The target is a winged helix-turn-helix transcriptional regulator from Hymenobacter bucti, possibly a single domain of the full protein. Its site is a mostly helical surface, and the binder is a 79-residue minibinder that lays two helices against it.

Target sequence: MANGSTLLVGIAQGIQRPSALQRMLPSATRRVLNVQLTELEHHGLVSKTIFAELPPRVEYELTDLGRSLLPVIEVMEQWGNTHRTALEQALAGNLAELPN

Starting binder: SERERLERYLRAAEEIKEEMISADRRLTRIFRRHVRRGGDSERTRRFIRLLRALKRELEDQIREVQRRIDELRRRLRRQ

Computed backbone of the complex, before any changes:
């Protein structure tokens, strides 16, 4: 789930419409976003509501399961996006400074 | 100093590992709750498969951060 944690965090913060969620992920197309939202729904982490308007409005919410899993996903994202790179750079710098 | 820099990184890595262990315990609690709930629905099976995949990945991440902690500790011992 490449963007799953970002989507879950956004939905938890009240960003419910696909267009608003896409602005959080500008490199993702609307089609890719919709696939990812469908996968989250398939796993039971979010629920979708379709409002009868012209055109139809779609909003997502976290399920109870999605809310319970979010802290786990956030820790994993912090490691993958921020802390792993910082530690790798620190260790690589130390290795580069040591003579053979 | 180099020692102070390595000590800062070691503390940060240890804190991240503690957060990962806490997340792993939460994941185990979620898993146990949903295994007991009634394991035959396709939705429940899909969710359990997701939980197992996340637990495997989190355990890999914990091992990775532990390797970095061990290396930082080795370097500090040589200081």
């Amino acid at each position: 789930m490449a963007n799953g944690s970002t989507l879950l965090v956004g939905i938890a913060q009240g960003i419910q419409r696909p267009s608003a969620l896409q602005r959080m992920l500008p490199s993702a197309t609307r089609r890719v976003l919709n696939v990812q939202l469908t996968e989250l729904e398939h796993h039971g982490l979010v629920s979708k509501t379709i409002f009868a308007e012209l055109p139809p409005r779609v909003e997502y919410e976290l399920t109870d399961l999605g809310r319970s899993l979010l802290p786990v996903i956030e820790v994993m994202e912090q490691w993958g996006n921020t802390h792993r790179t910082a530690l790798e750079q620190a260790l690589a710098g130390n290795l580069a400074e040591l003579p053979n | 100093s180099e020692r102070e820099r390595l000590e800062r990184y070691l503390r940060a890595a240890e804190e991240i590992k503690e957060e990962m262990i806490s997340a792993d315990r939460r994941l185990t609690r979620i898993f146990r709750r949903h295994v007991r709930r009634g394991g035959d629905s396709e939705r429940t099976r899909r969710f359990i498969r997701l939980l197992r995949a996340l637990k495997r990945e989190l355990e890999d991440q914990i091992r990775e951060v532990q390797r970095r902690i061990d290396e930082l500790r080795r370097r500090l011992r040589r200081q």

The site runs from the target's His42, His43 and Leu45, across Leu65, Leu69, Val72, Val75 and Met76, to Trp79, Arg84, Glu88 and Leu91. Every structure and every effect on binding described here comes from computation, not experiment. Each round makes its swaps in the template, the best design so far, and is judged against it.

Engineered into the starting design, L6N+L50I is predicted to loosen binding. Binder Leu50, on the second helix, lies against target His43 and Leu45, but isoleucine keeps only His43, perhaps because it branches closer to the backbone. The binder's new Asn6 only grazes the target, and its Glu64 loses a hydrogen bond to target Trp79.

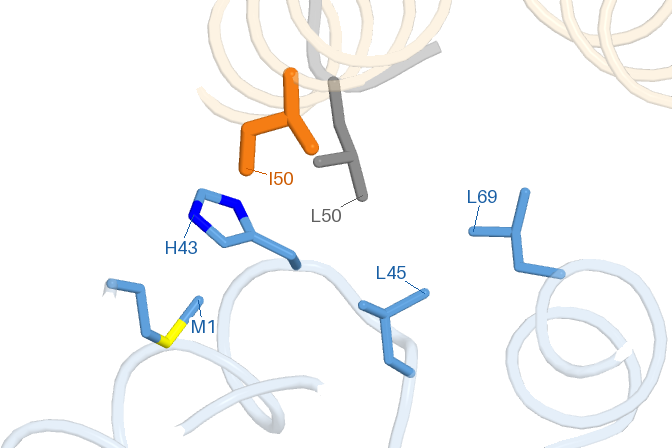
The L50I swap near target His43, Leu45 and Leu69, with the old side chain in gray, the new one in orange and target residues in blue. Dashes in these pictures mark polar contacts in a single prediction; only those that persist from model to model count as bonds in the text.

For Q61V+E64N, predicted binding is much lower. In the template, binder Gln61 rests on target Met76 and Trp79, while binder Glu64 hydrogen-bonds to Trp79 and forms a salt bridge with target Arg84. Both replacements are shorter, and valine has no polar group. The variant cannot be placed reliably on the target, so its contacts are unknown.

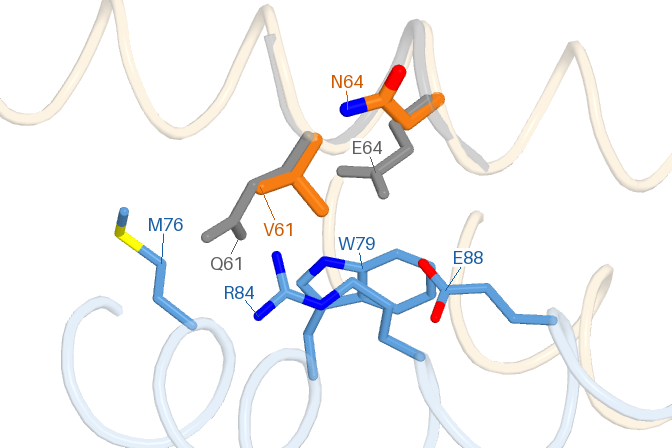
Q61V and E64N beside target Met76, Trp79, Arg84 and Glu88.

In the Y9F+R75F variant, the binder's modelled hold is weaker. Binder Phe9 keeps the tyrosine's contact with target Ala90 and adds Ala86 and Leu87. Binder Phe75 finds target Asn94 and Leu95 but gives up the arginine's hydrogen bond to the Leu91 backbone, and the bond from binder Glu64 to target Trp79 also goes. The new contacts may not repay those losses.

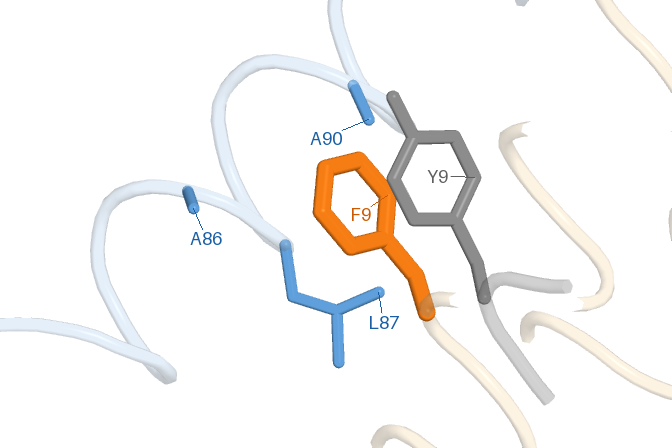
Y9F next to target Ala86, Leu87 and Ala90.

Introducing R5Q+Q61N tightens predicted binding. Binder Asn61, one carbon shorter than glutamine, lets go of target Met76 but hydrogen-bonds to Trp79, taking over that role from binder Glu64. Binder Arg26 also gains a hydrogen bond to the backbone of target Ser68. Binder position 5 is marginal before and after, so Asn61 is the likelier contributor, though it is not tested alone. Both swaps enter the template.

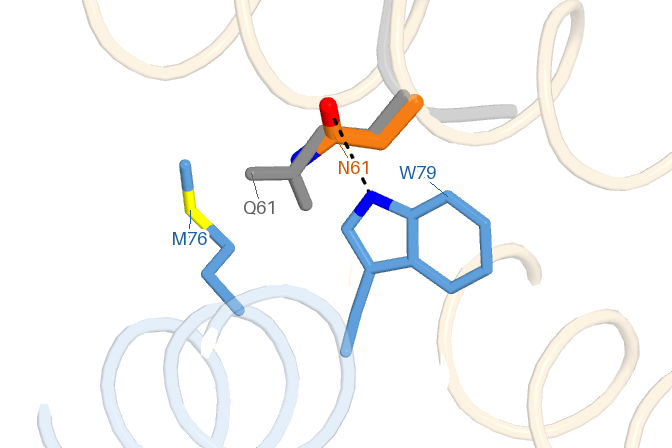
Q61N with target Met76 and Trp79.

With I16Y+F47Y, computed binding is far lower. Binder Tyr16 keeps the isoleucine's contacts with target Trp79 and His83 and adds hydrogen bonds, including one to the Val75 backbone. However, binder Tyr47 leaves target Leu45 and Leu69 for His43 and Gly44, keeping only Leu65, and binder Glu19, Met20 and Arg26 each lose a contact. The added bulk and hydroxyl groups may disturb an existing hydrophobic fit.

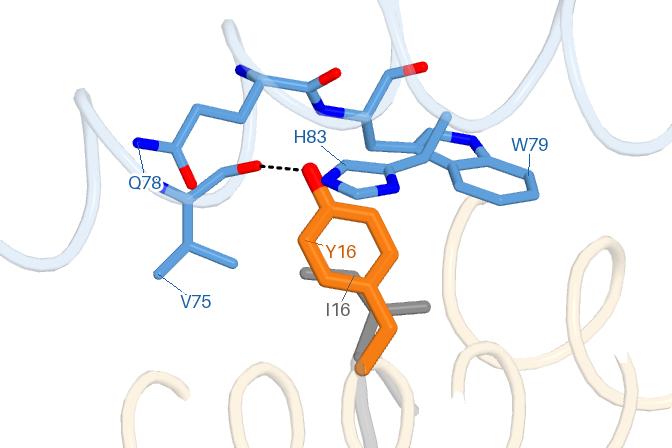
I16Y among target Val75, Gln78, Trp79 and His83.

The E19N+L72M variant is expected to hold the target less firmly. Binder Glu19 leans on target Val75, which the shorter asparagine hardly reaches, while binder Met72 meets target Leu91 just as leucine does. Binder Phe47 also slips off target Leu45. Even a charged residue can supply useful packing through its carbon chain, which may be what is lost at position 19.

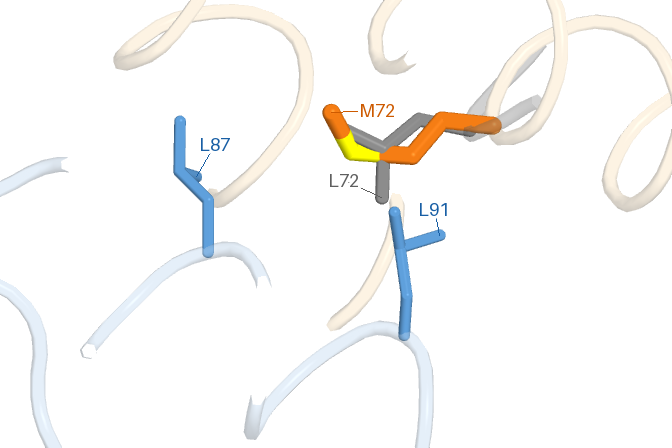
L72M near target Leu87 and Leu91.

Built into the template, Y9Q+I16T loosens modelled binding. By now binder Tyr9 touches target Leu87, Ala90 and Leu98 and hydrogen-bonds to the Ala96 backbone, whereas glutamine makes no lasting contact. Binder Thr16 keeps target Trp79 but loses His83. The pose shifts, and the hydrogen bond to Trp79 passes from binder Asn61 back to Glu64. Two smaller, polar replacements together seem to unseat the first helix.

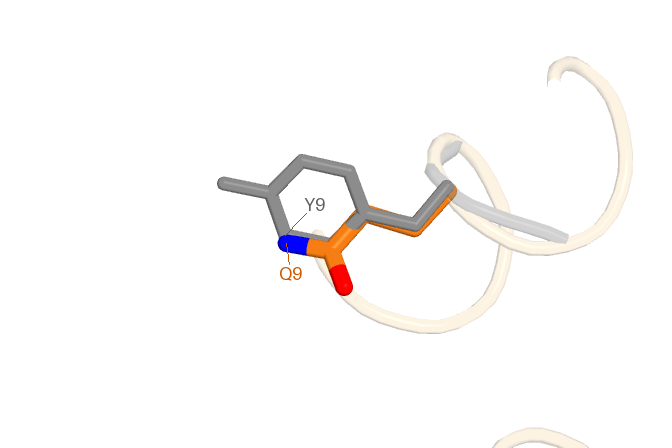
Y9Q, with the old binder laid onto the new pose and no target residue near enough to be drawn.

For M20L+H34F, predicted binding drops. Binder Met20 spans target Val75 and Trp79, but the shorter leucine reaches only Val75. Binder Phe34 fails to keep the histidine's contact with target Leu65, and the binder's Arg26 hydrogen bond and Phe47 contact with target Leu45 disappear. Reach may matter here as much as hydrophobicity.

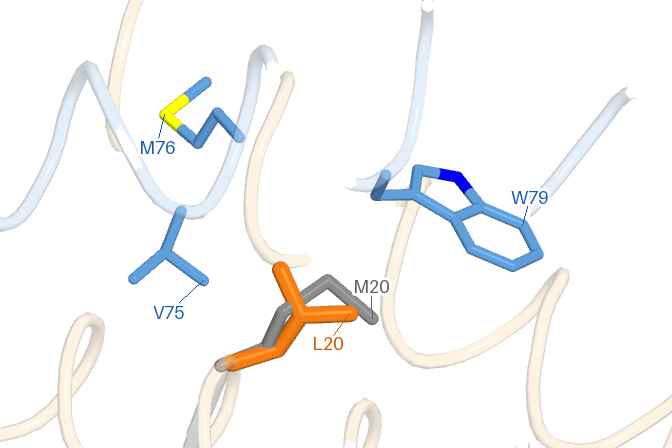
M20L beside target Val75, Met76 and Trp79.

In the Y9A+E64F variant, the computed hold is about unchanged. Binder Ala9 gives up nearly all the tyrosine's contacts. Binder Phe64 loses the salt bridge to target Arg84, but lies against Trp79, Arg84 and Glu88 and removes a negative charge near Glu88. A gain may offset a loss, or neither position may matter much. The template stays.

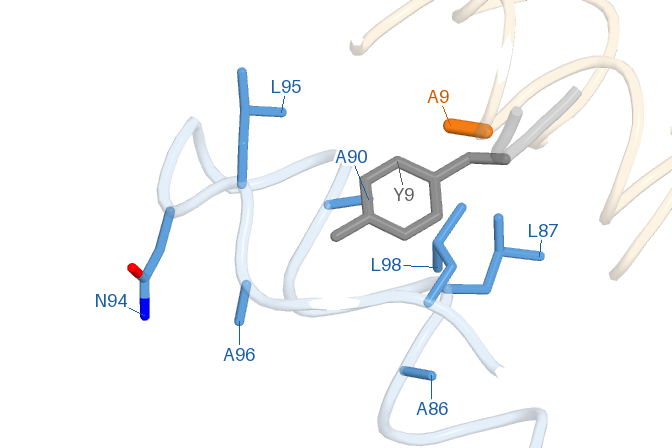
Y9A with target Ala86, Leu87, Ala90, Asn94, Leu95, Ala96 and Leu98.

Making I30K+R46L sharply loosens predicted binding, and no trustworthy pose emerges. In the template, binder Ile30 sits on target Ser68 and Leu69, and binder Arg46 on target His42. A lysine charge could be costly beside Leu69, and leucine lacks arginine's length and polar tip, so either swap might be responsible.

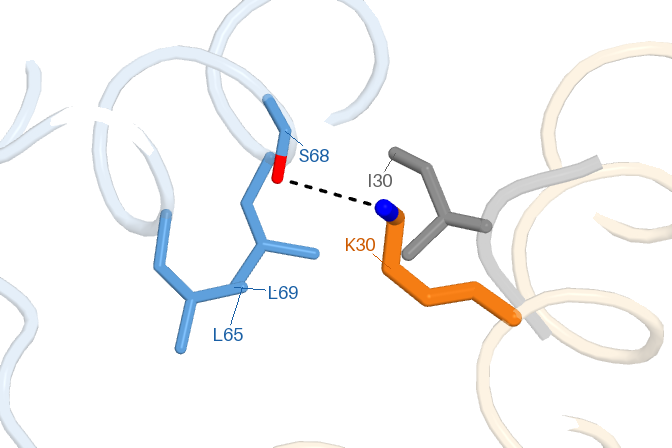
I30K near target Leu65, Ser68 and Leu69.

For R8Q+N61V, modelled binding is much lower, again with no dependable placement. Binder Arg8 only brushes target Leu98, whereas binder Asn61 both packs against and hydrogen-bonds to target Trp79. Valine at 61 has now accompanied two large losses with different partners. It probably suits this spot poorly, since it offers no hydrogen bond and is also a weak helix former.

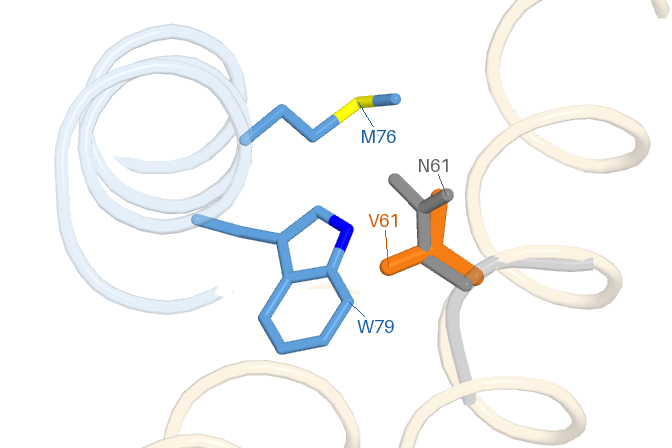
N61V beside target Met76 and Trp79.

In the R46F+L58F variant, the predicted hold is far weaker and the pose is uncertain. Binder Leu58 lies just within reach of target Val72 and Met76, where a ring may not fit. Binder Arg46, the partner of target His42, has again been replaced by a hydrophobic residue, which hints that its polar tip is useful.

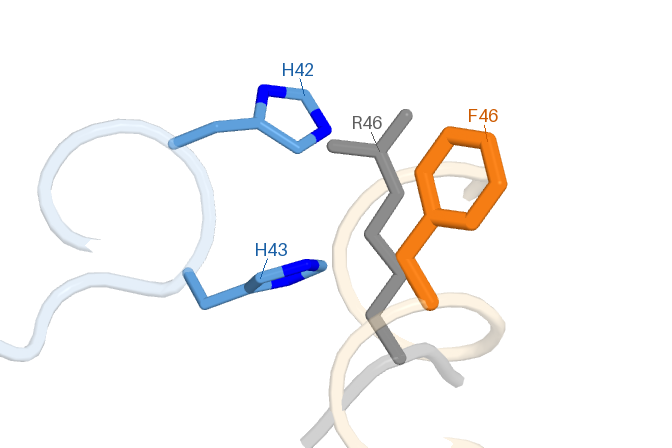
R46F next to target His42 and His43.

Placed in the template, A12N+R26S greatly loosens computed binding. Binder Arg26 lies across target Pro71 and Val72 and hydrogen-bonds to the Ser68 backbone, while serine is too short to do more than skim Ser68. Binder position 12 goes from faint contact to none that lasts. Binder Ala23 also loses target Val75, and binder Leu51 and Leu54 lose target Leu69, suggesting that the long arginine helps seat both helices.

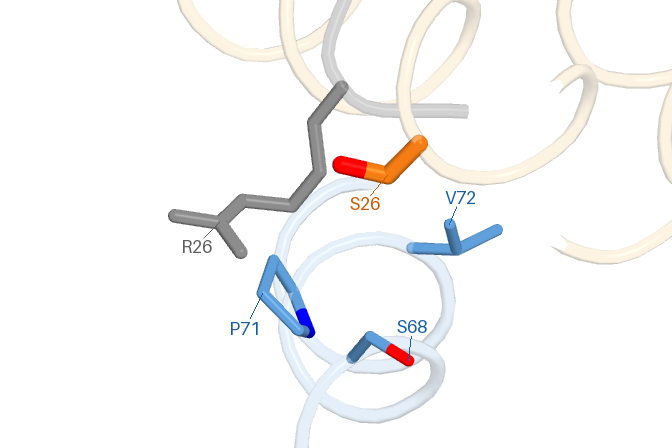
R26S with target Ser68, Pro71 and Val72.

With A13M+E19I, predicted binding falls steeply, and the complex cannot be modelled with confidence. Binder Ala13 sits against target Leu87, where methionine may be too large. Isoleucine in place of binder Glu19 might seem a natural partner for target Val75, but any benefit is invisible in this pairing.

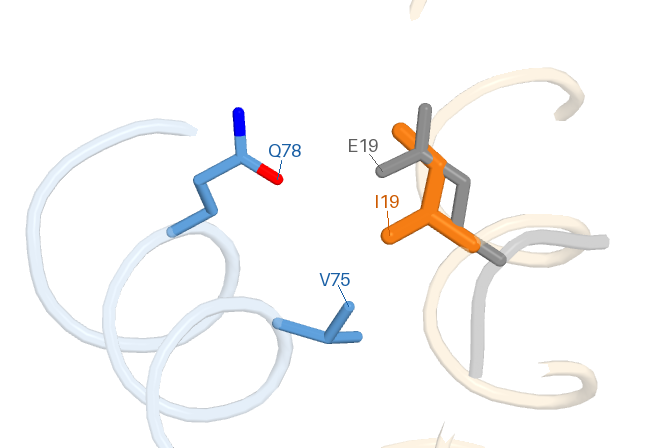
E19I near target Val75 and Gln78, with the variant laid onto the earlier design's pose.

In the A12L+F47I variant, the modelled hold is stronger. Binder Leu12 only grazes target His83, much as alanine does. Binder Ile47 keeps target Leu65 but gives up the phenylalanine's contacts with Leu45 and Leu69. The contacts do not explain the gain, and neither swap can be credited alone. Both are carried into the template.

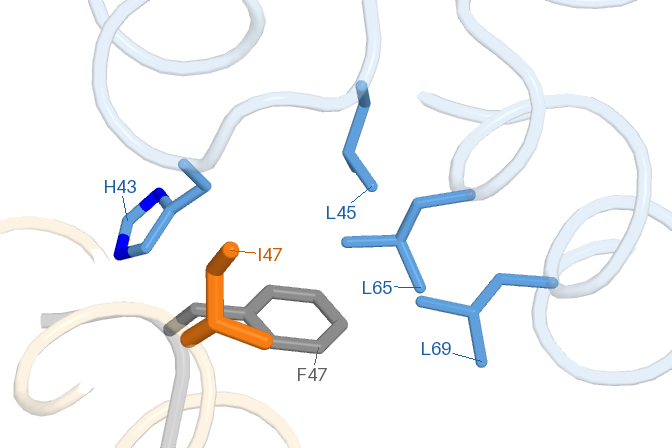
F47I among target His43, Leu45, Leu65 and Leu69.

Adding A23I+H34M is predicted to loosen binding severely, leaving no reliable pose. Binder Ala23 nestles against target Val72 and Val75, while binder His34 is by now only on the fringe of target Leu65. Crowding by isoleucine in the middle of the interface is the more plausible cause.

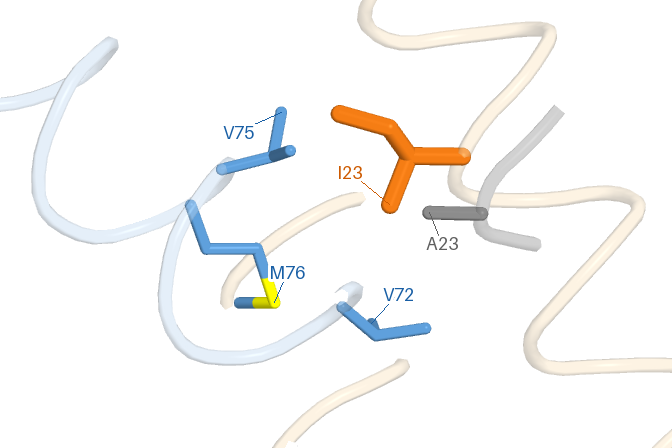
A23I facing target Val72, Val75 and Met76.

For M20F+E64Q, computed binding is steady. Unlike the earlier leucine, binder Phe20 reaches both target Val75 and Trp79. Binder Gln64 stays on Trp79 and sheds both the salt bridge to target Arg84 and the repulsion from Glu88, which may roughly cancel. Elsewhere, binder Leu6 gains a contact while Ala23 and Leu27 each lose one. The template is retained.

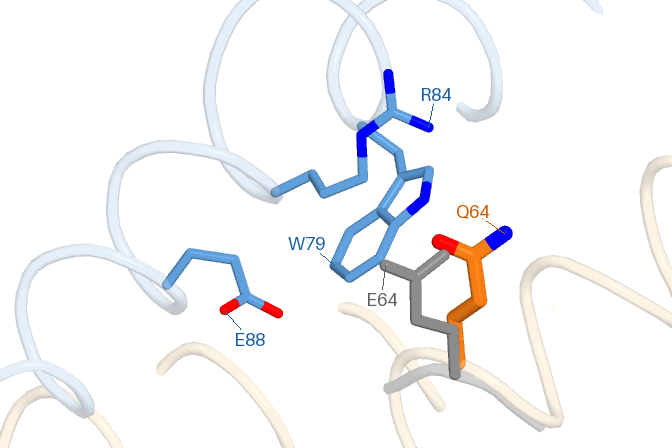
E64Q with target Trp79, Arg84 and Glu88.

In the L50F+A53R variant, the predicted hold is stronger. Binder Phe50 keeps both target His43 and Leu45, where the earlier isoleucine loses Leu45, and its broad ring may cover them more fully than leucine. Binder Arg53 just reaches His43, which alanine does not. Their shares cannot be separated, and both swaps join the template.

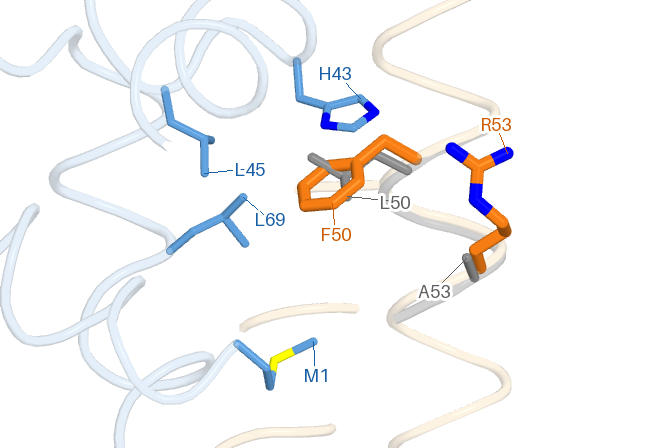
L50F and A53R near target Met1, His43, Leu45 and Leu69.

Engineered into this template, G38P+E42A is expected to preserve binding. Binder position 38 lies in the loop between the helices and binder position 42 early in the second helix. Neither has a lasting target contact before or after, which fits the neutral result, and the swaps are not kept.

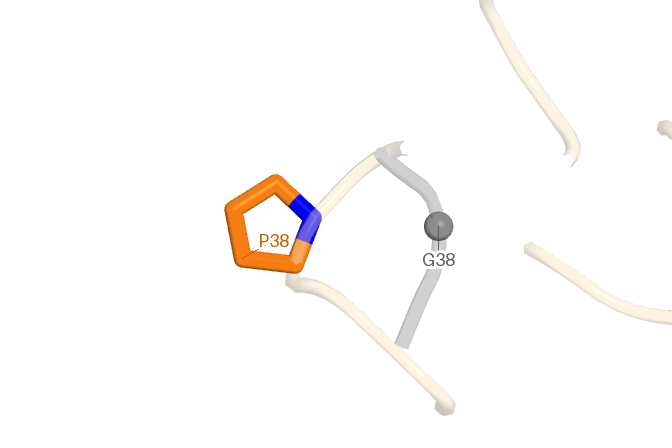
G38P, with the old binder laid onto the new pose and no target residue close enough to be drawn.

The best design overall carries R5Q+A12L+F47I+L50F+A53R+Q61N. It is predicted to bind far better than the starting design, with a confidently modelled interface.

Final binder: SEREQLERYLRLAEEIKEEMISADRRLTRIFRRHVRRGGDSERTRRIIRFLRRLKRELEDNIREVQRRIDELRRRLRRQ

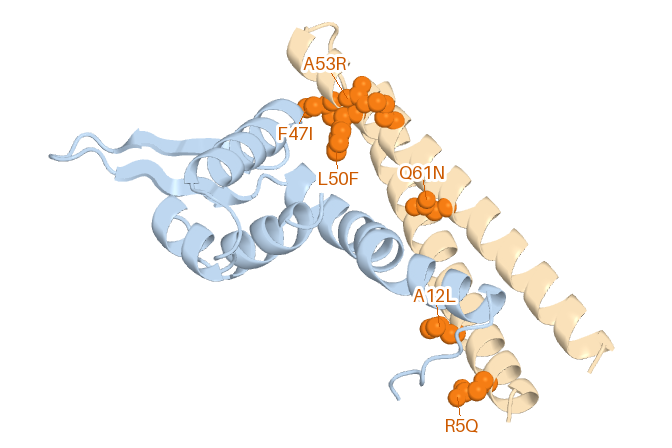
The whole final complex, with the target in pale blue, the binder in pale orange and side chains that differ from the start as orange spheres.

The predictions favor a binder that covers the target's hydrophobic stretch with closely fitted side chains. Binder Leu27, Ile30, Leu51, Leu54 and Leu58 cover target Leu69, Val72 and Met76. Small alanines suit binder positions 13 and 23, while position 20 appears to need the reach of methionine or phenylalanine to span target Val75 and Trp79. Around target His43, Leu45 and Leu65, the preferred binder combination is Ile47, Phe50 and Arg53. At the opposite end, binder Tyr9 and Ile16 meet target Leu87 and His83 respectively, and binder Leu72 and Arg75 meet target Leu91.

Among polar residues, the predictions favor long arginines at binder positions 26 and 46, facing target Pro71 and His42, and a small amide at 61 against target Trp79, although its hydrogen bond is absent from the final model. Binder position 64 tolerates phenylalanine or glutamine in the pairings tried, so its salt bridge looks dispensable. Since all swaps come in pairs, the cautions are inferences: avoid valine at binder position 61, bulk at 13 and 23, a charge at 30, short side chains at 26 and hydrophobic ones at 46, and do not assume that extra hydrogen bonds will repay disturbed packing.